An arginine in a loop of the target, a Gp5/Type VI secretion system Vgr protein OB-fold domain-containing protein from Betaproteobacteria, stood out at a site built largely of loops. It offered a 74-residue helical minibinder both a positive charge and a long side chain to lie against. All structures and binding outcomes described here were computed predictions, not measurements.

Target sequence: MDYGLMPGRYPAIVRSYNQARRTCRVEIPGLTDGADVLPEAEIEYPIGDKSRAGANTTEIEMLAGDTVWVAFLAGDPRYPIITGYRNPQAGNSADWRRWHHPNMELLADGTMRLAVGPSEIVLTPDGIAIRGPRIDLN

Starting binder sequence: DEESEEEENEKIKKQLRKLRRKLASLLRKLRRQLAREAAGGGNSPEDRRITQELIRKIVFSYRWIQYLEEQLQQ

Backbone model:
């Protein structure tokens, strides 16, 4: 019987990101204090878009200092999983939704639409429509 | 490369020495806490919190030792 289980979520801090493995080394206060070698945590990816061999699963680059929640796979502390960001308490915007990366790609099979009230940009296989009360070209 | 692997292994061995000392210390603290309970004290809410914290640290340290020992065998 394995009495050595650690259920629940633990606050943690990302110390490095390994892009090749898609993992992070994490500091878990009270558990890893003073450690020279930190646990390597998987990142729980959100369920969102269809995937063919993982192509549509967006890679998540994490930065040192990011505050996260960690759970342990089946409670085993050797296998931490980052389950989400913790509340950063500052820095994130209430007004904006932001993505930031060297390249961005959005693909749709039928229609893609960006809209604010009557203003919109609509892409279809047949063309691109740009509509609004005013369109300024620079 | 072989030199980079040896540097990582020495870092792991250093960590293992620290963890084994930490585990020994934690086990002594837990033994003292359990002796207090057996003697008729040591069952307040604060004592329960201390015991739970010790157990969590022991479990983590024990499992992390296992993991690091496995890394050295590779």
């Amino acid at each position: 019987m394995d009495y050595g289980l650690m259920p629940g979520r633990y606050p943690a801090i990302v110390r490095s990101y390994n892009q090749a493995r898609r993992t992070c080394r994490v500091e878990i206060p009270g558990l890893t204090d003073g450690a020279d070698v930190l646990p390597e945590a998987e990142i729980e990816y959100p369920i969102g878009d269809k995937s063919r061999a993982g192509a549509n699963t967006t890679e998540i680059e994490m930065l040192a200092g990011d505050t996260v929640w960690v759970a342990f796979l089946a409670g085993d502390p050797r296998y931490p999983i980052i389950t989400g960001y913790r509340n950063p308490q500052a820095g994130n915007s209430a007004d904006w939704r932001r993505w930031h990366h060297p390249n961005m790609e959005l693909l749709a099979d039928g229609t893609m639409r960006l809209a604010v009230g009557p203003s919109e940009i609509v892409l279809t296989p047949d063309g691109i429509a740009i509509r609004g009360p005013r369109i300024d070209l620079n | 490369d072989e030199e980079s692997e040896e540097e990582e292994n020495e870092k792991i061995k250093k960590q293992l020495r620290k963890l084994r000392r930490k585990l020994a210390s934690l086990l002594r603290k837990l033994r003292r806490q359990l002796a207090r309970e057996a003697a008729g004290g040591g069952n307040s809410p604060e004592d329960r919190r201390i015991t739970q914290e010790l157990i969590r640290k022991i479990v983590f340290s024990y499992r992390w030792i296992q993991y690091l020992e496995e890394q050295l065998q590779q």

The binder's first helix met the target loop from Leu31 to Val37, while its second reached from target Met6 to that arginine, Arg78. All mutations were in the binder.

## Design 1: positions 60 and 63

Together, p.Phe60Ala and p.Arg63Gln greatly reduced predicted binding relative to the starting design, leaving no reliable model of the complex. Phe60 had nestled among target Met6, Leu31, Thr32 and Pro77, and Arg63 had lain against Pro77 and Arg78. Removing the ring probably emptied a hydrophobic patch, although the two effects could not be separated.

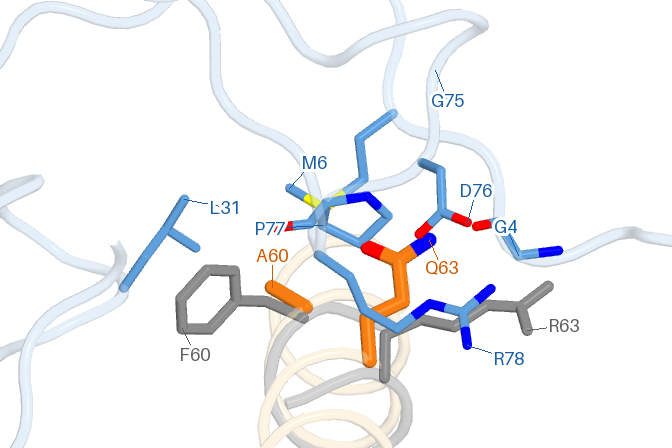
Mutations p.Phe60Ala and p.Arg63Gln, overlaid on the earlier pose near target Met6, Leu31, Pro77 and Arg78, with old side chains gray, new ones orange and target residues blue. The close-ups each come from a single predicted structure, whose polar contacts are dashed; the text goes by what most predictions agree on, which may be fewer bonds.

## Design 2: position 64

With p.Trp64Val, predicted binding fell sharply and the binder's placement became uncertain. Trp64 had rested on target Leu38 and Pro39. Aromatic faces stack well on proline, and valine was probably too short to substitute.

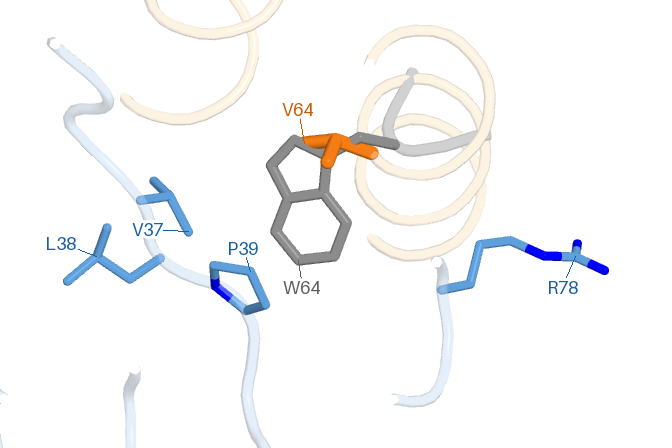
Mutation p.Trp64Val, overlaid on the earlier pose near target Leu38 and Pro39.

## Design 3: positions 11 and 57

The pair p.Lys11Pro and p.Lys57Thr reduced predicted binding and gave no dependable pose. Lys11 had only grazed target Asp36 and Val37, and Lys57 target Gly30 and Leu31. Such slight contacts explained little, but proline may have disrupted the first helix.

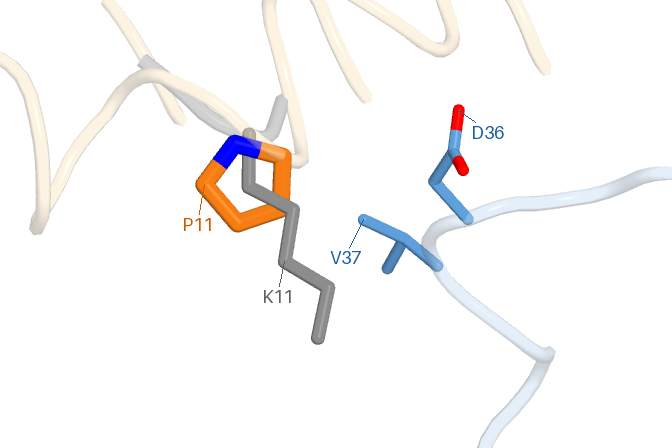
Mutation p.Lys11Pro near target Asp36 and Val37.

## Design 4: positions 11 and 60

Combining p.Lys11Leu with p.Phe60Met greatly reduced predicted binding, and the complex could not be modelled confidently. Since Lys11 was peripheral, the likelier cause was that flexible methionine could not replace the flat ring between target Met6 and Leu31.

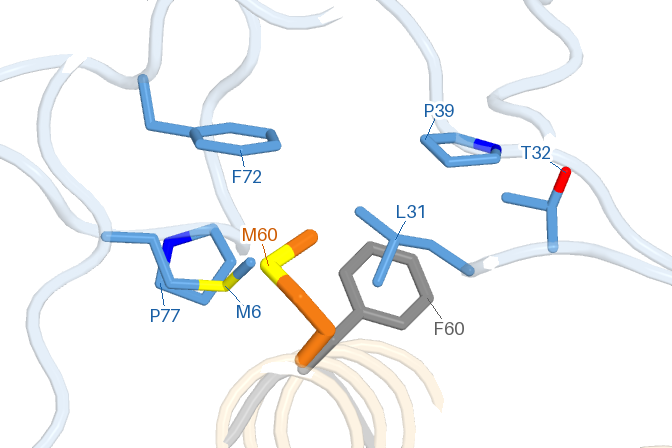
Mutation p.Phe60Met, overlaid on the earlier pose near target Met6, Leu31 and Phe72.

## Design 5: position 15

The single mutation p.Gln15Glu improved predicted binding and was carried forward. Like glutamine, Glu15 lay against target Ala35 and Val37 and hydrogen-bonded to the Asp36 backbone. It also brought a negative charge near Asp36, which lost its contact with binder Lys14, so the contacts did not explain the gain.

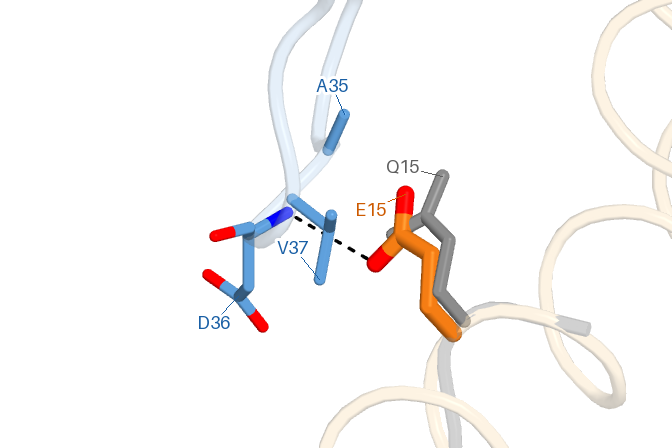
Mutation p.Gln15Glu beside target Ala35, Asp36 and Val37.

## Design 6: positions 59 and 64

Adding p.Val59Thr and p.Trp64Phe improved predicted binding again, and both were retained. Thr59 kept valine's contacts with target Gly4 and Met6. Phe64 stayed on target Val37 and Pro39, but lost the Leu38 contact and tryptophan's hydrogen bond to the Val37 backbone, which now bonded to binder Glu15. A smaller ring thus appeared sufficient, though neither mutation could be credited alone.

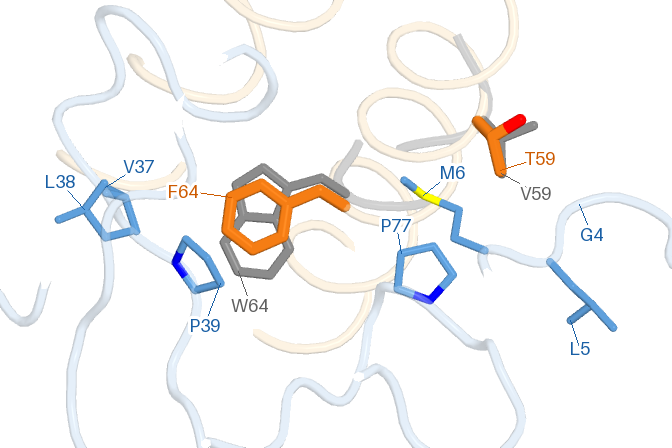
Mutations p.Val59Thr and p.Trp64Phe near target Gly4, Met6, Val37 and Pro39.

## Design 7: positions 18 and 70

Relative to the best design so far, p.Lys18Asn with p.Glu70Arg reduced predicted binding. Lys18 had hydrogen-bonded to the target Gly34 backbone and formed a salt bridge with Asp36, which the shorter, neutral asparagine merely brushed. Arg70 lost glutamate's salt bridge to target Arg78. A new bridge from binder Lys14 to Asp36 apparently could not compensate.

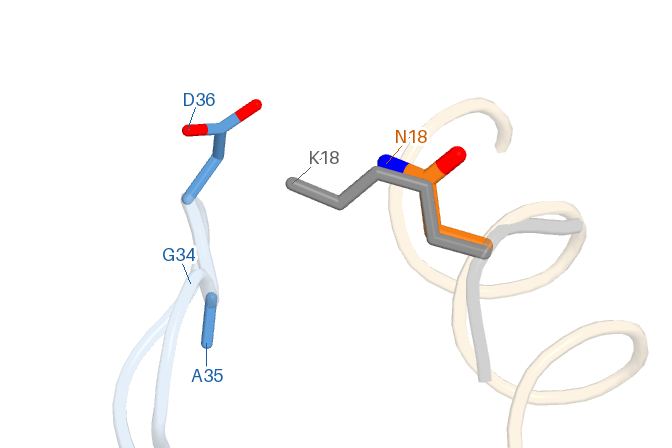
Mutation p.Lys18Asn near target Gly34 and Asp36.

## Design 8: positions 4 and 63

After p.Ser4Thr and p.Arg63Leu, predicted binding was essentially unchanged, and neither was kept. Binder position 4 made no lasting target contact. Leu63 preserved the contacts with target Pro77 and Arg78, added Gly4 and removed a pairing of like charges, suggesting that arginine was dispensable here.

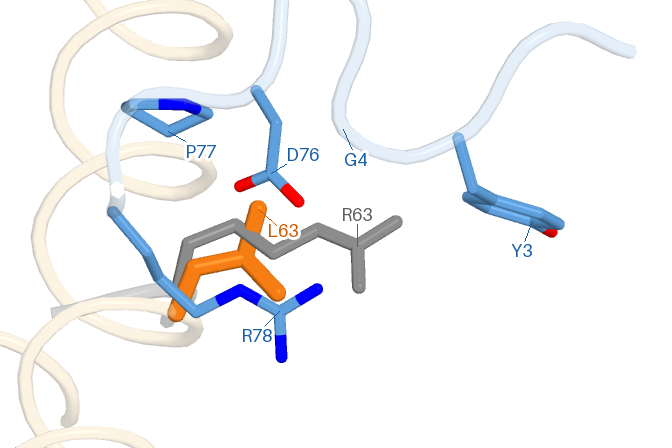
Mutation p.Arg63Leu near target Gly4, Pro77 and Arg78.

## Design 9: position 22

The conservative p.Lys22Arg left predicted binding about the same and was not adopted. Arginine kept lysine's hydrogen bond to the target Leu31 backbone and added one to Gly30, while binder Phe60 lost touch with Pro77. Either long donor seemed to suit this loop.

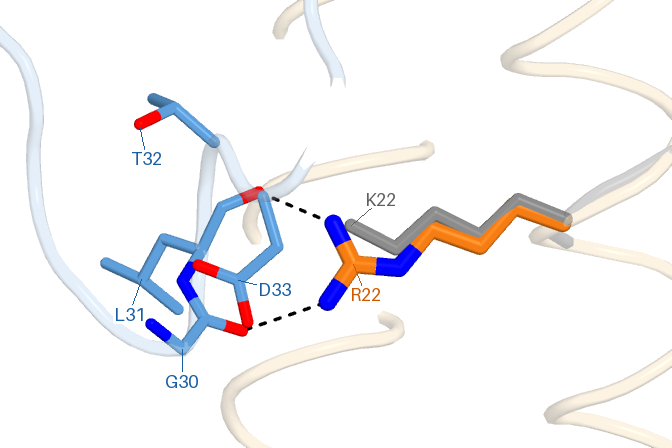
Mutation p.Lys22Arg beside target Gly30 and Leu31.

## Design 10: position 11

With p.Lys11Ser, predicted binding held steady, and lysine was retained. Both side chains only skimmed target Val37, as expected at the rim of an interface.

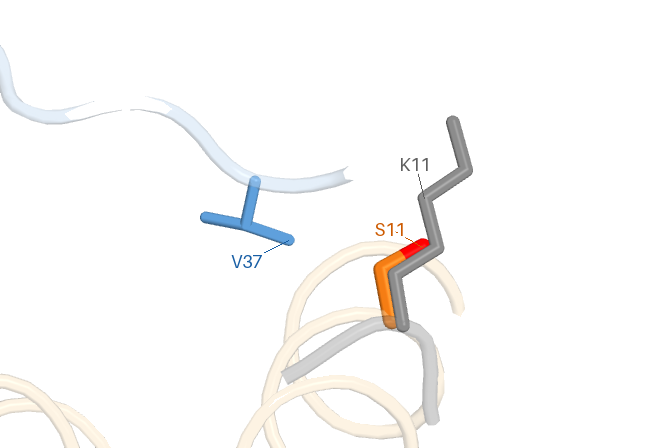
Mutation p.Lys11Ser near target Val37.

## Design 11: positions 63 and 67

Introducing p.Arg63Gly and p.Tyr67Trp improved predicted binding, making this the best design so far. Gly63 scarcely met target Pro77 and Arg78, removing the positive charge beside the latter, while Trp67 kept tyrosine's contact with Arg78 and extended to Glu40. Binder Thr59, Tyr62 and Gln66 gained contacts with target Leu5, Tyr3 and Arg78, respectively, whereas Phe60 lost Pro77 and Phe64 lost Val37.

Charge relief alone seemed an unlikely explanation, since leucine had also provided it. Glycine may have let the helix settle closer, or the broader indole may have suited Arg78 better.

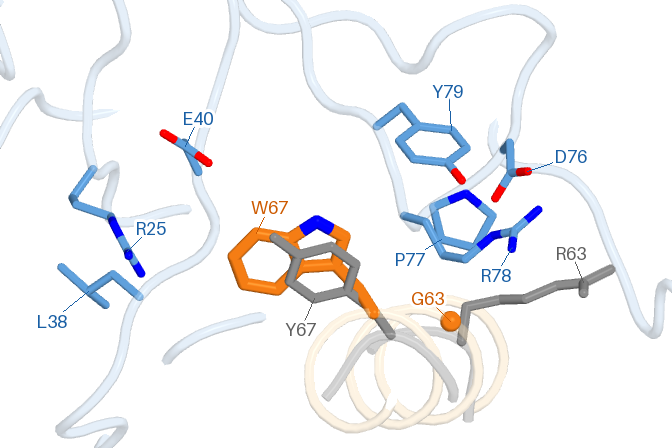
Mutations p.Tyr67Trp and p.Arg63Gly near target Glu40, Pro77 and Arg78.

## Design 12: positions 52 and 56

The combination of p.Gln52Arg and p.Arg56Ile made no appreciable difference to predicted binding and was set aside. Position 52 stayed clear of the target. Arg56 had lain along target Met6 and Tyr10, whereas isoleucine only brushed these and Leu31, so close packing here appeared optional.

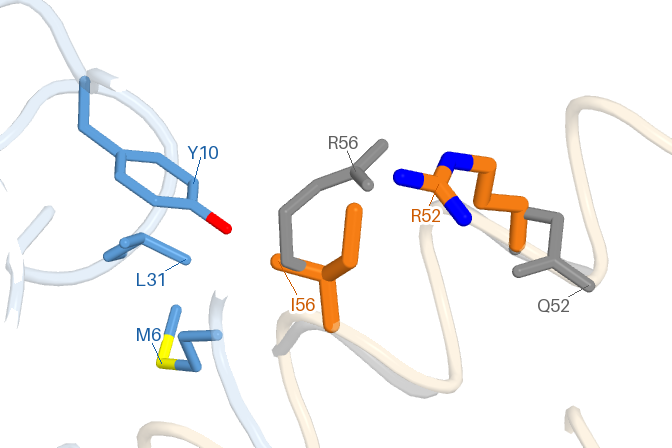
Mutations p.Arg56Ile and p.Gln52Arg, with target Met6, Tyr10 and Leu31.

## Design 13: position 11

With p.Lys11Ala, predicted binding was effectively unchanged, and the mutation was dropped. Alanine, like lysine and serine, made only glancing contact with target Val37.

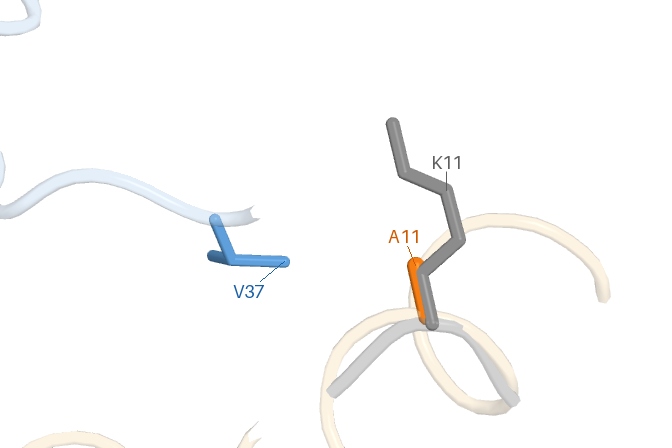
Mutation p.Lys11Ala near target Val37.

## Design 14: position 15

Shortening the acid through p.Glu15Asp reduced predicted binding. Asp15 kept the hydrogen bonds to the target Asp36 and Val37 backbone and the Ala35 contact, but leaned on Asp36 instead of Val37. New contacts from binder Ile12 and Leu68 to Val37, and from Trp67 to Pro39, did not make up the difference. Glutamate's extra methylene may have covered Val37 while holding the two acids in a better arrangement.

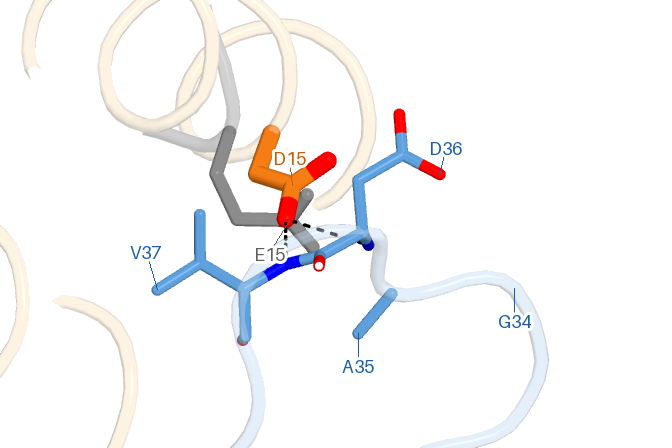
Mutation p.Glu15Asp beside target Ala35, Asp36 and Val37.

## Design 15: positions 18 and 60

When p.Lys18Phe accompanied p.Phe60Ile, predicted binding was severely reduced and no trustworthy pose emerged. Phenylalanine could not reproduce lysine's bonds to target Gly34 and Asp36, and branched isoleucine probably fitted poorly among target Met6, Leu31, Thr32 and Phe72. Either loss could have been responsible.

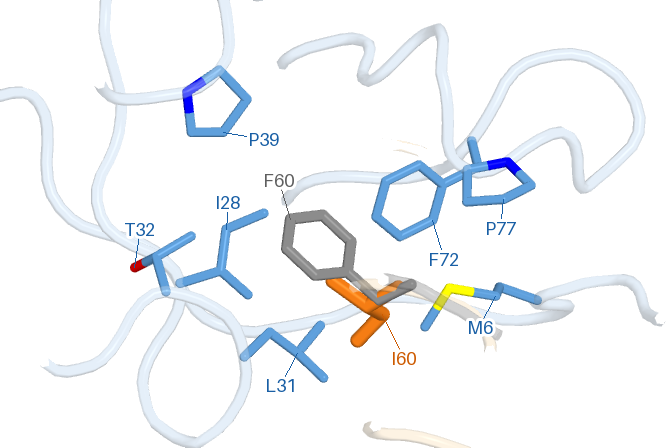
Mutation p.Phe60Ile, overlaid on the earlier pose near target Met6, Leu31, Thr32 and Phe72.

## Design 16: positions 11 and 22

Pairing p.Lys11Tyr with p.Lys22Arg reduced predicted binding. Tyr11 pressed against target Asp36 and Val37 and hydrogen-bonded to the Asp36 backbone, and binder Glu15 also gained contact with Asp36. Arg22 bonded to the target Asp33 backbone in place of Leu31. Because arginine alone had been neutral in an earlier background, the bulky tyrosine may have shifted the helix against the loop.

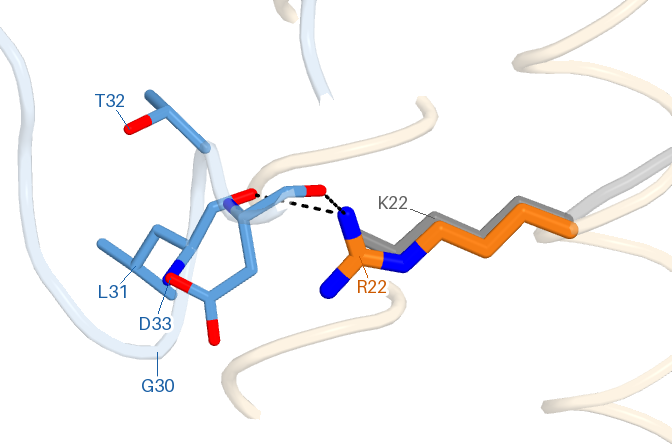
Mutation p.Lys22Arg near target Leu31 and Asp33.

## Design 17: positions 15 and 62

With p.Glu15Arg and p.Tyr62Arg, predicted binding was reduced. Arg62 still met target Tyr3. Arg15 remained on target Ala35 and Val37 but bonded to the backbone of Thr32 instead of Asp36 and Val37. Binder Lys18 lost its bonds to Gly34 and Asp36, and Lys22 exchanged its Leu31 bond for a salt bridge with Asp33. A positive charge near an acidic loop might have seemed favorable, but it appeared to disturb the existing network.

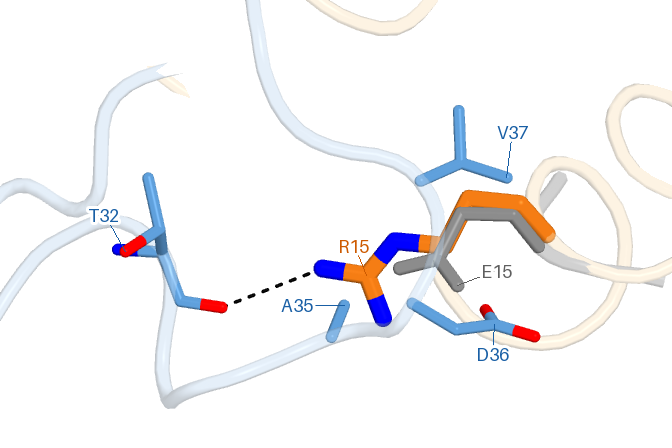
Mutation p.Glu15Arg near target Thr32, Ala35, Asp36 and Val37.

## What the target wants from a binder

Design 11 was the best overall, carrying p.Gln15Glu, p.Val59Thr, p.Arg63Gly, p.Trp64Phe and p.Tyr67Trp. Its predicted binding was greatly improved over the start, and its interface was modelled with confidence.

Final binder sequence: DEESEEEENEKIKKELRKLRRKLASLLRKLRRQLAREAAGGGNSPEDRRITQELIRKITFSYGFIQWLEEQLQQ

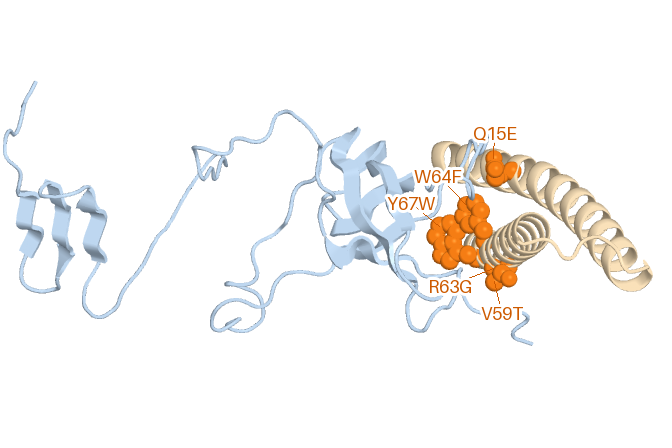
The final complex, with the target pale blue, the binder pale orange and side chains differing from the start as orange spheres.

On the second helix, the predictions favored aromatic rings: Phe60 among target Met6, Leu31, Thr32 and Phe72, Phe64 over Leu38 and Pro39, and Trp67 against Glu40 and Arg78. Trp67 was favored in company with Gly63, and Phe64 with Thr59, which lay along target Gly4 to Met6. Glu70 supplied a countercharge for target Arg78.

On the first helix, they favored long polar side chains: Glu15 for the target Asp36 and Val37 backbone, Lys18 for Gly34 and the Asp36 charge, and a donor such as Lys22 for the Leu31 backbone. Binder positions 4, 52 and 56 tolerated the changes tried, and position 11 accepted small residues.

The predictions argued most directly against valine at binder position 64 and aspartate at 15. Paired mutations also counted against non-aromatic residues at 60, arginine at 15, proline or tyrosine at 11, and loss of the salt bridges at 18 and 70.